# Paired swaps in a nanobody against a DUF2963 domain-containing protein

The surface covered by this nanobody (VHH) consists mostly of β-strands, with some adjoining loops, and is rich in tyrosine and lysine. It belongs to a DUF2963 domain-containing protein from Candidatus Phytoplasma sp. AldY-WA1, and the sequence used may be a single domain of that protein. All structures and binding effects described here are computed, and none is measured.

Target sequence: MKFKKHTRKHGYKIIEEYNSNNQLIKQTTYYTDDKTIWYITEYNEHGKLIKETTYNFDGTINCIKEFNEDKKIIKKTCYYFNYKTI

Starting nanobody: QVQLQESGGGLVQAGGSLRLSCAASGTISSDYPMGWYRQAPGKERELVAGIITETGPAYADSVKSRFTISRDNAKNTVYLQMNSLKPEDTAVYYCAAEDLSPGGTEYWGQGTQVTVSS

Here is the predicted structure of the unmutated complex.
């Protein structure tokens, strides 16, 4: 059974998502307005970071980073400030 | 093991500027969140500014437009440019970082004093 936990870390609002084995699979961290997503981190079933998505304050994606099991970036896609208008 | 070293604090007149630096050593990646926090006497530690990439800062409302956080990934260093300083900005300023592990380890500097005189 998948479940979500609402918490706060260092003043930031955080939503954590867990799988049925009580392992963290996703964390969503918000900007200080508690409404706008700042970044999302995703983990595999071994507790390893596999993906980080950062967002601009306007809700558009800033960068997507994918990681191997040694915490090294294997793919990074970043967007310029004005890309979202098209 | 990650170590964080703050520098750049001091005494400044109201309206003045200071630039804080936080040098990180050890295995911390430039992709991990870093930030500045402050604590005045008798108050709880509060967020000032956070950064995770070169292009995605977050600021507390009390410092927006006056403070700028930036990151030099080549030097593994985070900066806080503080302009238009006010006496209420007086506090110990702490640098912090998180390694993004589930239940991840938090790293804190020892703090640097900023004092703004009227």
């Amino acid at each position: 059974m998948k479940f979500k936990k609402h918490t706060r870390k260092h003043g930031y609002k955080i939503i954590e998502e867990y799988n049925s084995n009580n392992q963290l699979i996703k964390q969503t961290t918000y900007y200080t307005d508690d409404k706008t997503i700042w970044y999302i981190t995703e983990y595999n079933e071994h507790g390893k970071l596999i993906k980080e998505t950062t967002y601009n304050f306007d809700g558009t994606i800033n960068c997507i980073k994918e990681f191997n099991e040694d915490k090294k970036i294997i793919k990074k896609t970043c967007y310029y400030f004005n890309y979202k208008t098209i | 093991q990650v170590q964080l070293q703050e520098s750049g604090g001091g005494l400044v007149q109201a309206g003045g500027s200071l630039r804080l630096s936080c040098a990180a050593s050890g295995t911390i990646s430039s992709d991990y969140p870093m930030g500045w926090y402050r604590q005045a006497p008798g108050k709880e530690r509060e967020l000032v500014a956070g950064i995770i990439t070169e292009t995605g800062p977050a600021y507390a409302d009390s410092v927006k437009s006056r403070f700028t956080i930036s990151r030099d990934n080549a030097k593994n260093t985070v900066y806080l440019q503080m302009n238009s300083l006010k006496p209420e900005d007086t506090a110990v300023y702490y640098c912090a970082a998180e390694d993004l592990s589930p239940g991840g380890t938090e790293y804190w500097g020892q703090g640097t004093q900023v004092t703004v005189s009227s």

Residues are numbered sequentially along each chain, without an antibody numbering scheme. Each mutant makes two swaps in the binder and is compared with the best design so far. Initially that is the starting nanobody, which cannot be placed reliably on the target.

## 1. Binder positions 31 and 98

The pair p.Asp31Tyr (CDR1) and p.Glu98Ser (CDR3) is predicted to be strongly beneficial. A defined complex now appears, in which Tyr31 rests against target Leu49, Phe67 and Lys71 and hydrogen-bonds to that lysine. Ser98 only grazes target His10. The aromatic ring suits its partly hydrophobic surroundings, but removing the larger, charged Glu98 could equally account for the gain. Both swaps are carried forward.

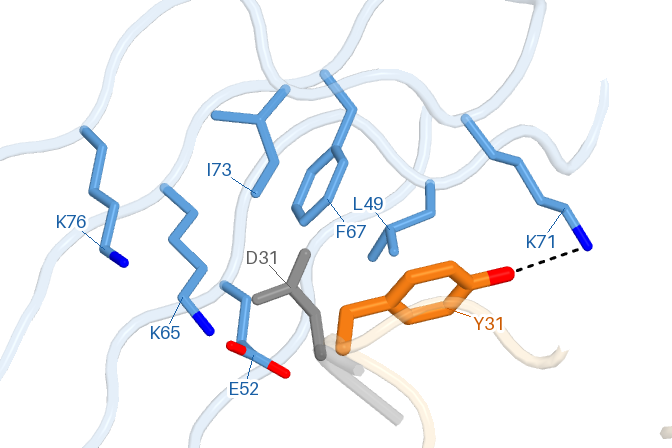
The p.Asp31Tyr swap near target Leu49, Phe67 and Lys71, with the old side chain in gray, the new one in orange and target residues in blue. The close-ups each come from a single predicted structure, whose polar contacts are dashed; only those that persist from model to model count as bonds in the text.

## 2. Binder positions 58 and 101

Together, p.Ala58Gly (CDR2) and p.Ser101Asp (CDR3) are predicted to destabilize the complex severely. Beforehand, Ala58 lies against target Trp38 and Ser101 makes a backbone hydrogen bond to target Lys9; afterwards, no reliable binding mode is found. Glycine removes a methyl group and loosens the chain, while aspartate adds charge, and either could be responsible. Neither is kept.

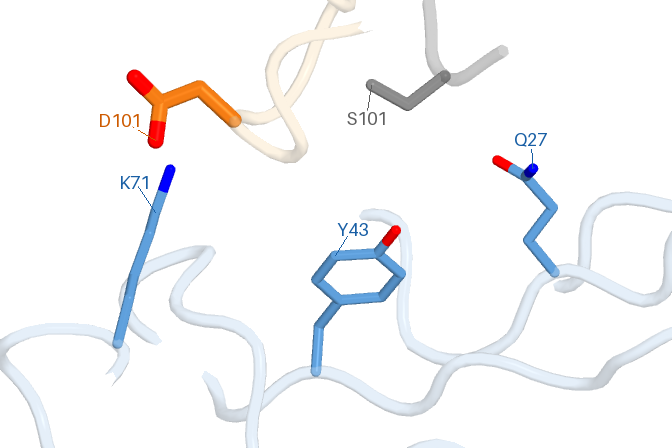
The p.Ser101Asp swap overlaid on the earlier pose, with target Gln27, Tyr43 and Lys71.

## 3. Binder positions 31 and 100

The mutant carrying p.Tyr31Trp and p.Leu100Asn (CDR3) is predicted to be highly deleterious. Its position on the target becomes uncertain. Leu100 normally meets the rings of target His10 and Tyr12, which a polar amide would probably cover less well. Tryptophan also adds bulk beside target Leu49 and Phe67 and lacks the tyrosine hydroxyl. Both swaps are discarded.

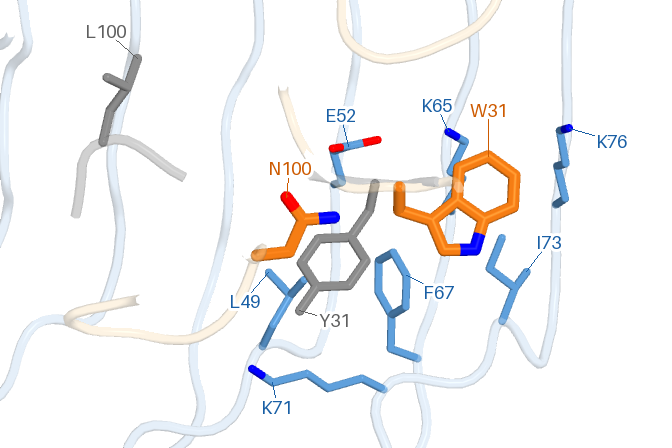
The p.Leu100Asn and p.Tyr31Trp mutant overlaid on the earlier pose, with target Leu49, Phe67 and Lys71.

## 4. Binder positions 31 and 51

Combining p.Tyr31Ile with p.Ile51Thr (CDR2) is predicted to destabilize the complex greatly. No convincing arrangement remains. Isoleucine branches close to the backbone and may fit differently from Tyr31 against target Leu49 and Phe67. Ile51 only brushes target Trp38, so any harm from threonine may arise within the nanobody's own fold. The pair is dropped.

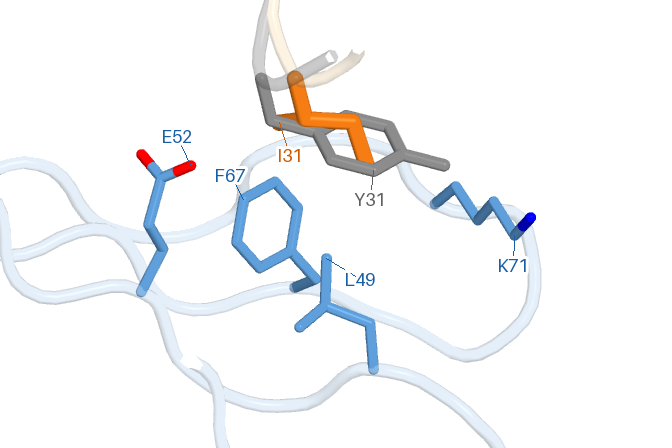
The p.Tyr31Ile swap overlaid on the earlier pose, with target Leu49, Phe67 and Lys71.

## 5. Binder positions 30 and 102

Swaps p.Ser30Ala (CDR1) and p.Pro102Leu (CDR3) are predicted to be strongly deleterious. Ser30 has only glancing contact with target Lys65 and Ile73, whereas Pro102 sits against target Glu16 and Leu24. The mutant cannot be placed with confidence, possibly because leucine lacks the ring with which proline restrains the loop. Neither swap is retained.

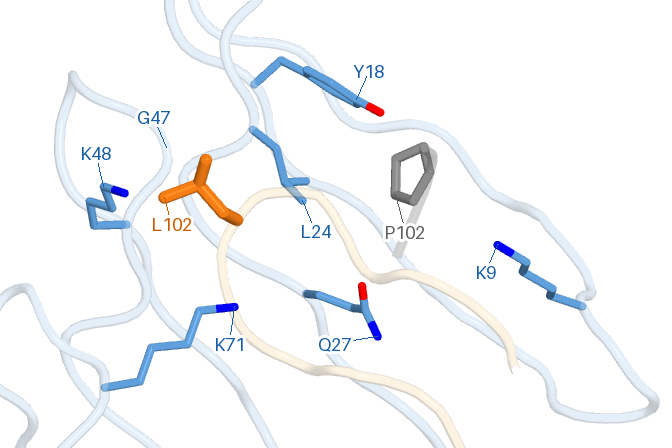
The p.Pro102Leu swap overlaid on the earlier pose, with target Tyr18, Leu24 and Gln27.

## 6. Binder positions 31 and 53

With p.Tyr31Asn and p.Thr53Lys (CDR2), the change is predicted to destabilize the complex markedly. The binding mode is no longer defined. Asparagine gives up the ring that meets target Leu49 and Phe67. Thr53 just reaches target Lys65, so a lysine in its place may bring like charges together. The best design so far stands.

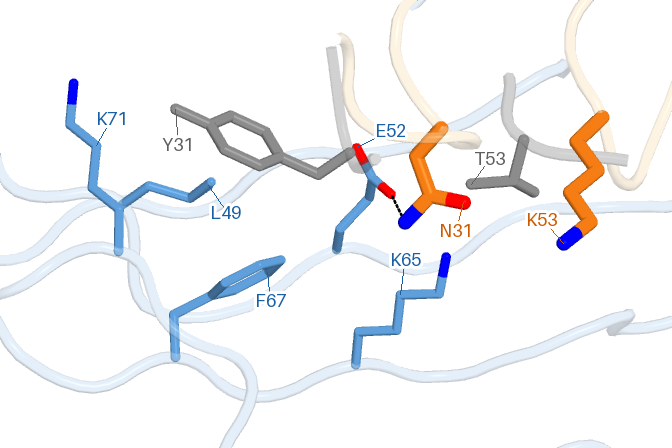
The p.Tyr31Asn and p.Thr53Lys mutant, with target Leu49, Lys65, Phe67 and Lys71.

## 7. Binder positions 101 and 106

The CDR3 pair p.Ser101Ala and p.Glu106Ile is predicted to be severely deleterious. Glu106 forms a salt bridge with target Lys9 and both touches and hydrogen-bonds to target His10. Isoleucine can make neither polar interaction, while alanine could in principle keep the backbone bond from position 101 to target Lys9. Losing the carboxylate is thus the likelier reason that no dependable complex emerges. Both swaps are set aside.

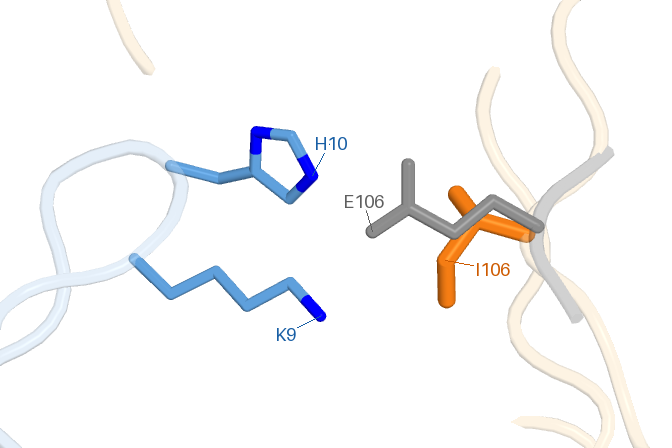
The p.Glu106Ile swap overlaid on the earlier pose, with target Lys9 and His10.

## 8. Binder positions 59 and 106

Introducing p.Tyr59Trp (CDR2) and p.Glu106Pro is predicted to destabilize the complex sharply. The mutant has no settled placement. Proline also removes the carboxylate facing target Lys9 and His10, and it constrains the backbone. Tyr59 binds target Thr32 through a backbone hydrogen bond, which does not show what a larger ring would do. Neither swap goes forward.

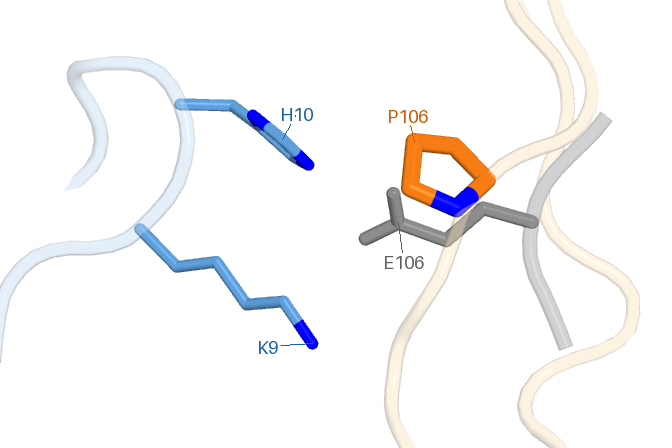
The p.Glu106Pro swap overlaid on the earlier pose, with target Lys9 and His10.

## 9. Binder positions 50 and 55

Two CDR2 swaps, p.Gly50His and p.Thr55Tyr, are predicted to be highly deleterious. Gly50 lies just within reach of target Tyr12 and Trp38, where a ring may not fit. Thr55 touches and hydrogen-bonds to target Asn62, and tyrosine would hold its hydroxyl much farther out. Either change could explain why a clear binding mode disappears, and both are rejected.

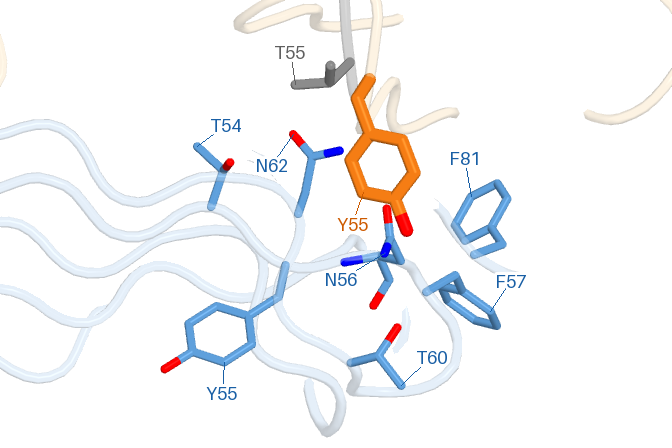
The p.Thr55Tyr swap overlaid on the earlier pose, with target Thr54, Asn56 and Asn62.

## 10. Binder positions 31 and 105

The combination of p.Tyr31Leu and p.Thr105Ala (CDR3) is predicted to be neutral. Leu31 keeps the contacts with target Leu49 and Phe67 but loses those with target Lys71, suggesting that the tyrosine's hydrogen bond is dispensable. Position 105 has no lasting target contact in either form, and binder Leu100 additionally reaches target Ile14. The best design so far is unchanged.

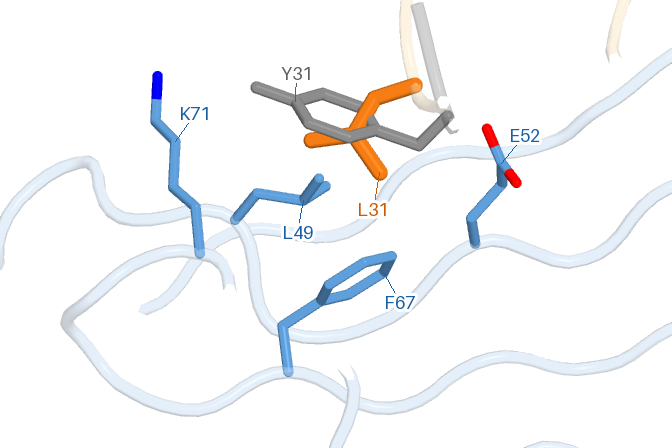
The p.Tyr31Leu swap, with target Leu49, Phe67 and Lys71.

## 11. Binder positions 50 and 59

Pairing p.Gly50His with p.Tyr59Trp is predicted to destabilize the complex substantially. Both enlarge CDR2 residues, one near target Tyr12 and Trp38 and the other at target Thr32, and the mutant cannot be positioned reliably. Crowding is a plausible cause, but neither swap has been tested alone. Both are left behind.

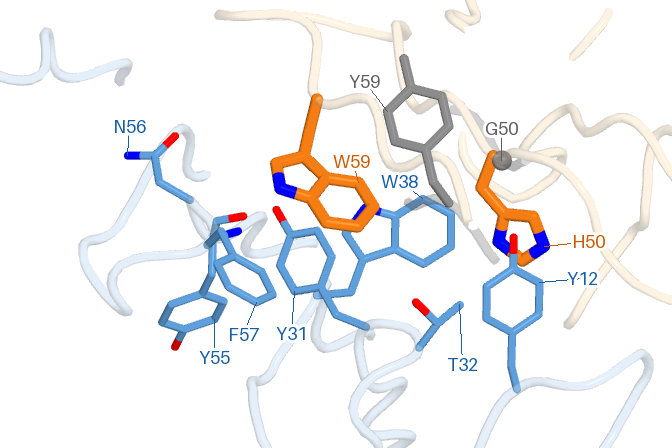
The p.Gly50His and p.Tyr59Trp swaps overlaid on the earlier pose, with target Tyr12, Thr32 and Trp38.

## 12. Binder positions 52 and 58

In CDR2, p.Ile52Val and p.Ala58Asn are predicted to stabilize the complex strongly. Val52 preserves the isoleucine's contacts with target Trp38, Tyr39 and Thr54. Whereas Ala58 meets only target Trp38, Asn58 also lies against target Tyr31 and hydrogen-bonds to the backbone of target Tyr30 and Thr32. An amide can both donate and accept hydrogen bonds, which suits exposed backbone and may explain the gain, although the swaps are not tested separately. Binder Pro102 loses contact with target Leu24. This mutant becomes the best design so far.

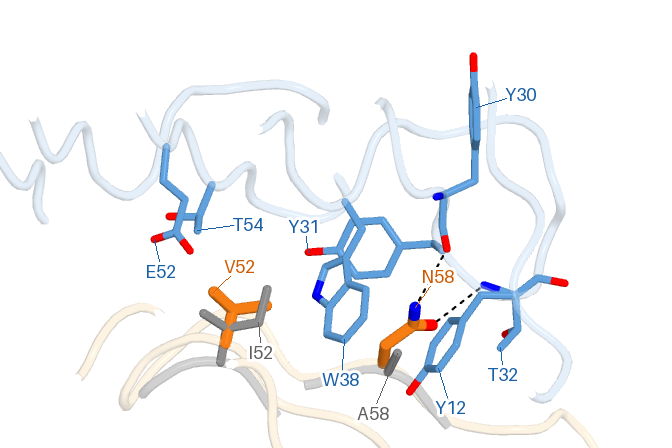
The p.Ala58Asn and p.Ile52Val swaps, with target Tyr30, Tyr31, Thr32, Trp38 and Thr54.

## 13. Binder positions 31 and 56

The pair p.Tyr31Asp and p.Gly56Ser (CDR2) is predicted to be beneficial. By this stage, binder Tyr31 touches only target Leu49 and Phe67. The restored aspartate instead forms a salt bridge with target Lys76 and a backbone hydrogen bond to target Lys65, so this region seems to accept charge pairing as well as hydrophobic contact. Ser56 retains the glycine's backbone bond to target Trp38.

Elsewhere, binder Thr53, Leu100 and Pro102 gain contacts with target Cys63, Lys9 and Leu24, respectively, while binder Pro33 leaves target Tyr39. The benefit cannot be assigned to one swap, and both are carried forward.

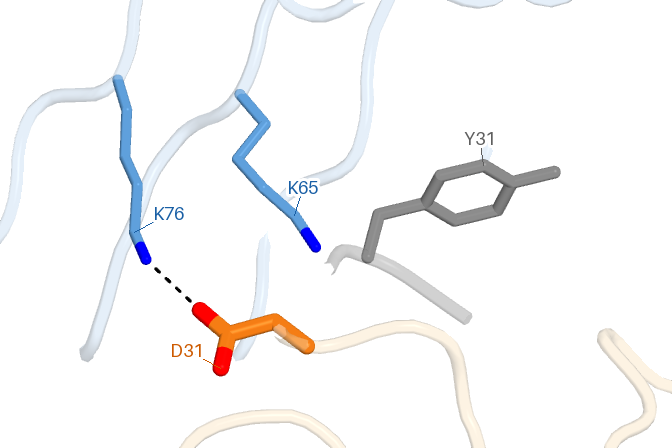
The p.Tyr31Asp swap, with the previous binder overlaid on the new pose beside target Lys65 and Lys76.

## 14. Binder positions 57 and 100

Making p.Pro57Ala (CDR2) and p.Leu100Ala is predicted to be strongly deleterious. Position 57 skims target Tyr31 and Trp38 either way. Leu100 spans target Lys9, His10, Tyr12 and Ile14, whereas Ala100 makes only a backbone hydrogen bond to target Tyr43, probably because a methyl group cannot fill the site.

Binder Asp99 loses its backbone bonds to target Gln27 and Tyr39, and binder Ser56 trades its bond to target Trp38 for one to target Tyr31. New contacts from binder Asp31 to target Ile73 and binder Pro33 to target Tyr39 apparently do not compensate. The swaps are discarded.

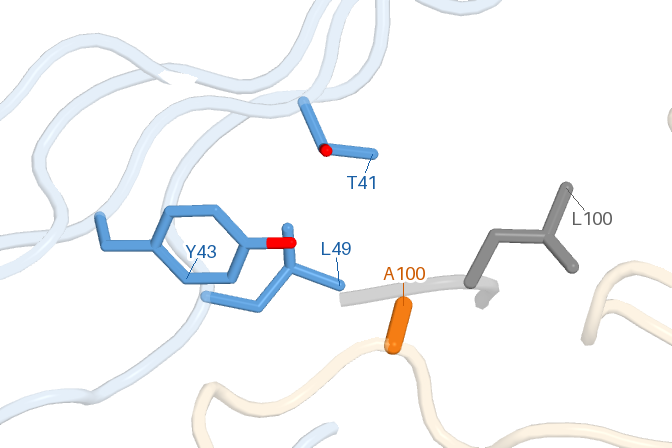
The p.Leu100Ala swap, with the previous binder overlaid on the new pose beside target Thr41, Tyr43 and Leu49.

## 15. Binder positions 59 and 106

Jointly, p.Tyr59Leu and p.Glu106Lys are predicted to destabilize the complex greatly. Lys106 still touches target His10 but loses the hydrogen bond to it and the salt bridge to target Lys9, which it may now repel. Leu59 lacks the tyrosine's backbone bond to target Thr32. The nanobody shifts, separating binder Leu100 from target Lys9 and breaking the bonds from binder Asn58 to target Tyr30 and binder Asp99 to target Tyr39. Neither swap is adopted.

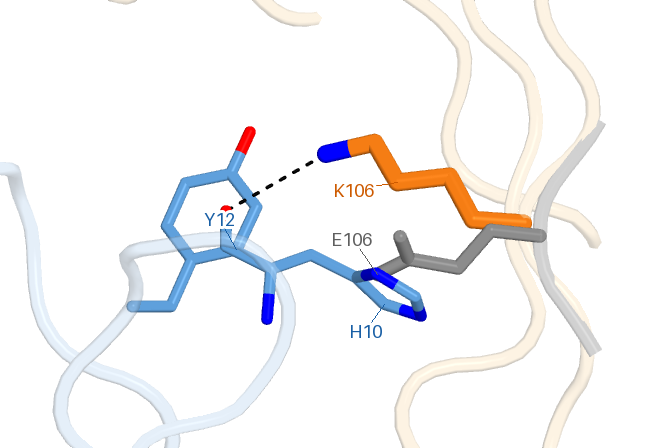
The p.Glu106Lys swap, with the previous binder overlaid on the new pose beside target His10 and Tyr12.

## 16. Binder positions 50 and 56

The swaps p.Gly50Arg and p.Ser56Lys are predicted to be severely deleterious. Long, positive side chains replace Gly50, near target Tyr12 and Trp38, and Ser56, which makes a backbone bond to that tryptophan. No credible placement survives, perhaps through crowding or repulsion from the lysine-rich target. Neither is kept.

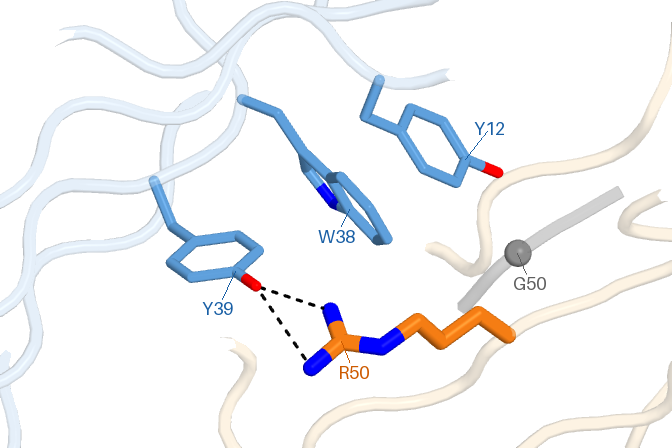
The p.Gly50Arg swap, with target Tyr12, Trp38 and Tyr39.

## The resulting design and what the target favors

Mutant 13 is the best design overall. It has a confidently modelled interface and is predicted to be far better than the start, from which it differs by p.Ile52Val, p.Gly56Ser, p.Ala58Asn and p.Glu98Ser. Position 31 is back to aspartate, so the tyrosine of mutant 1 is not required in this background.

Final nanobody: QVQLQESGGGLVQAGGSLRLSCAASGTISSDYPMGWYRQAPGKERELVAGIVTETSPNYADSVKSRFTISRDNAKNTVYLQMNSLKPEDTAVYYCAASDLSPGGTEYWGQGTQVTVSS

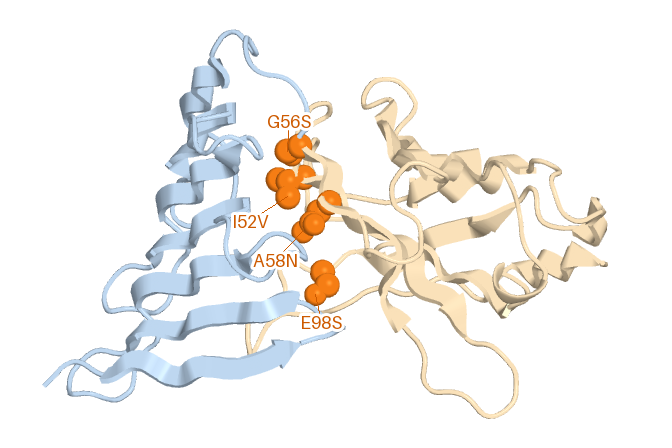
The whole final complex, with the target in pale blue, the binder in pale orange and side chains that differ from the start as orange spheres.

Because all swaps come in pairs, single-position preferences are inferences. In CDR3, the predictions favor a sizeable hydrophobic residue at 100 against target Lys9, His10, Tyr12 and Ile14, proline at 102 against target Glu16 and Leu24, and glutamate at 106 facing target Lys9 and His10. Binder Asp99 and Ser101 add backbone hydrogen bonds. From the framework, binder Tyr37 and Trp108 flank target His10, and binder Leu47 meets target Tyr12.

In CDR2, they favor compact side chains: glycine at 50, valine at 52 against target Trp38 and Tyr39, threonines at 53 and 55 bonding to target Asn62, and asparagine at 58 bonding to the target backbone. Binder Ser56 and Tyr59 supply backbone bonds to target Trp38 and Thr32. In CDR1, position 31 accommodates tyrosine or leucine against target Leu49 and Phe67, although the best prediction pairs aspartate with target Lys76.

The predictions argue against bulk at binder positions 50 and 55, added positive charge in CDR2, a small or polar residue at 100, replacement of Pro102, and loss of the negative charge at 106.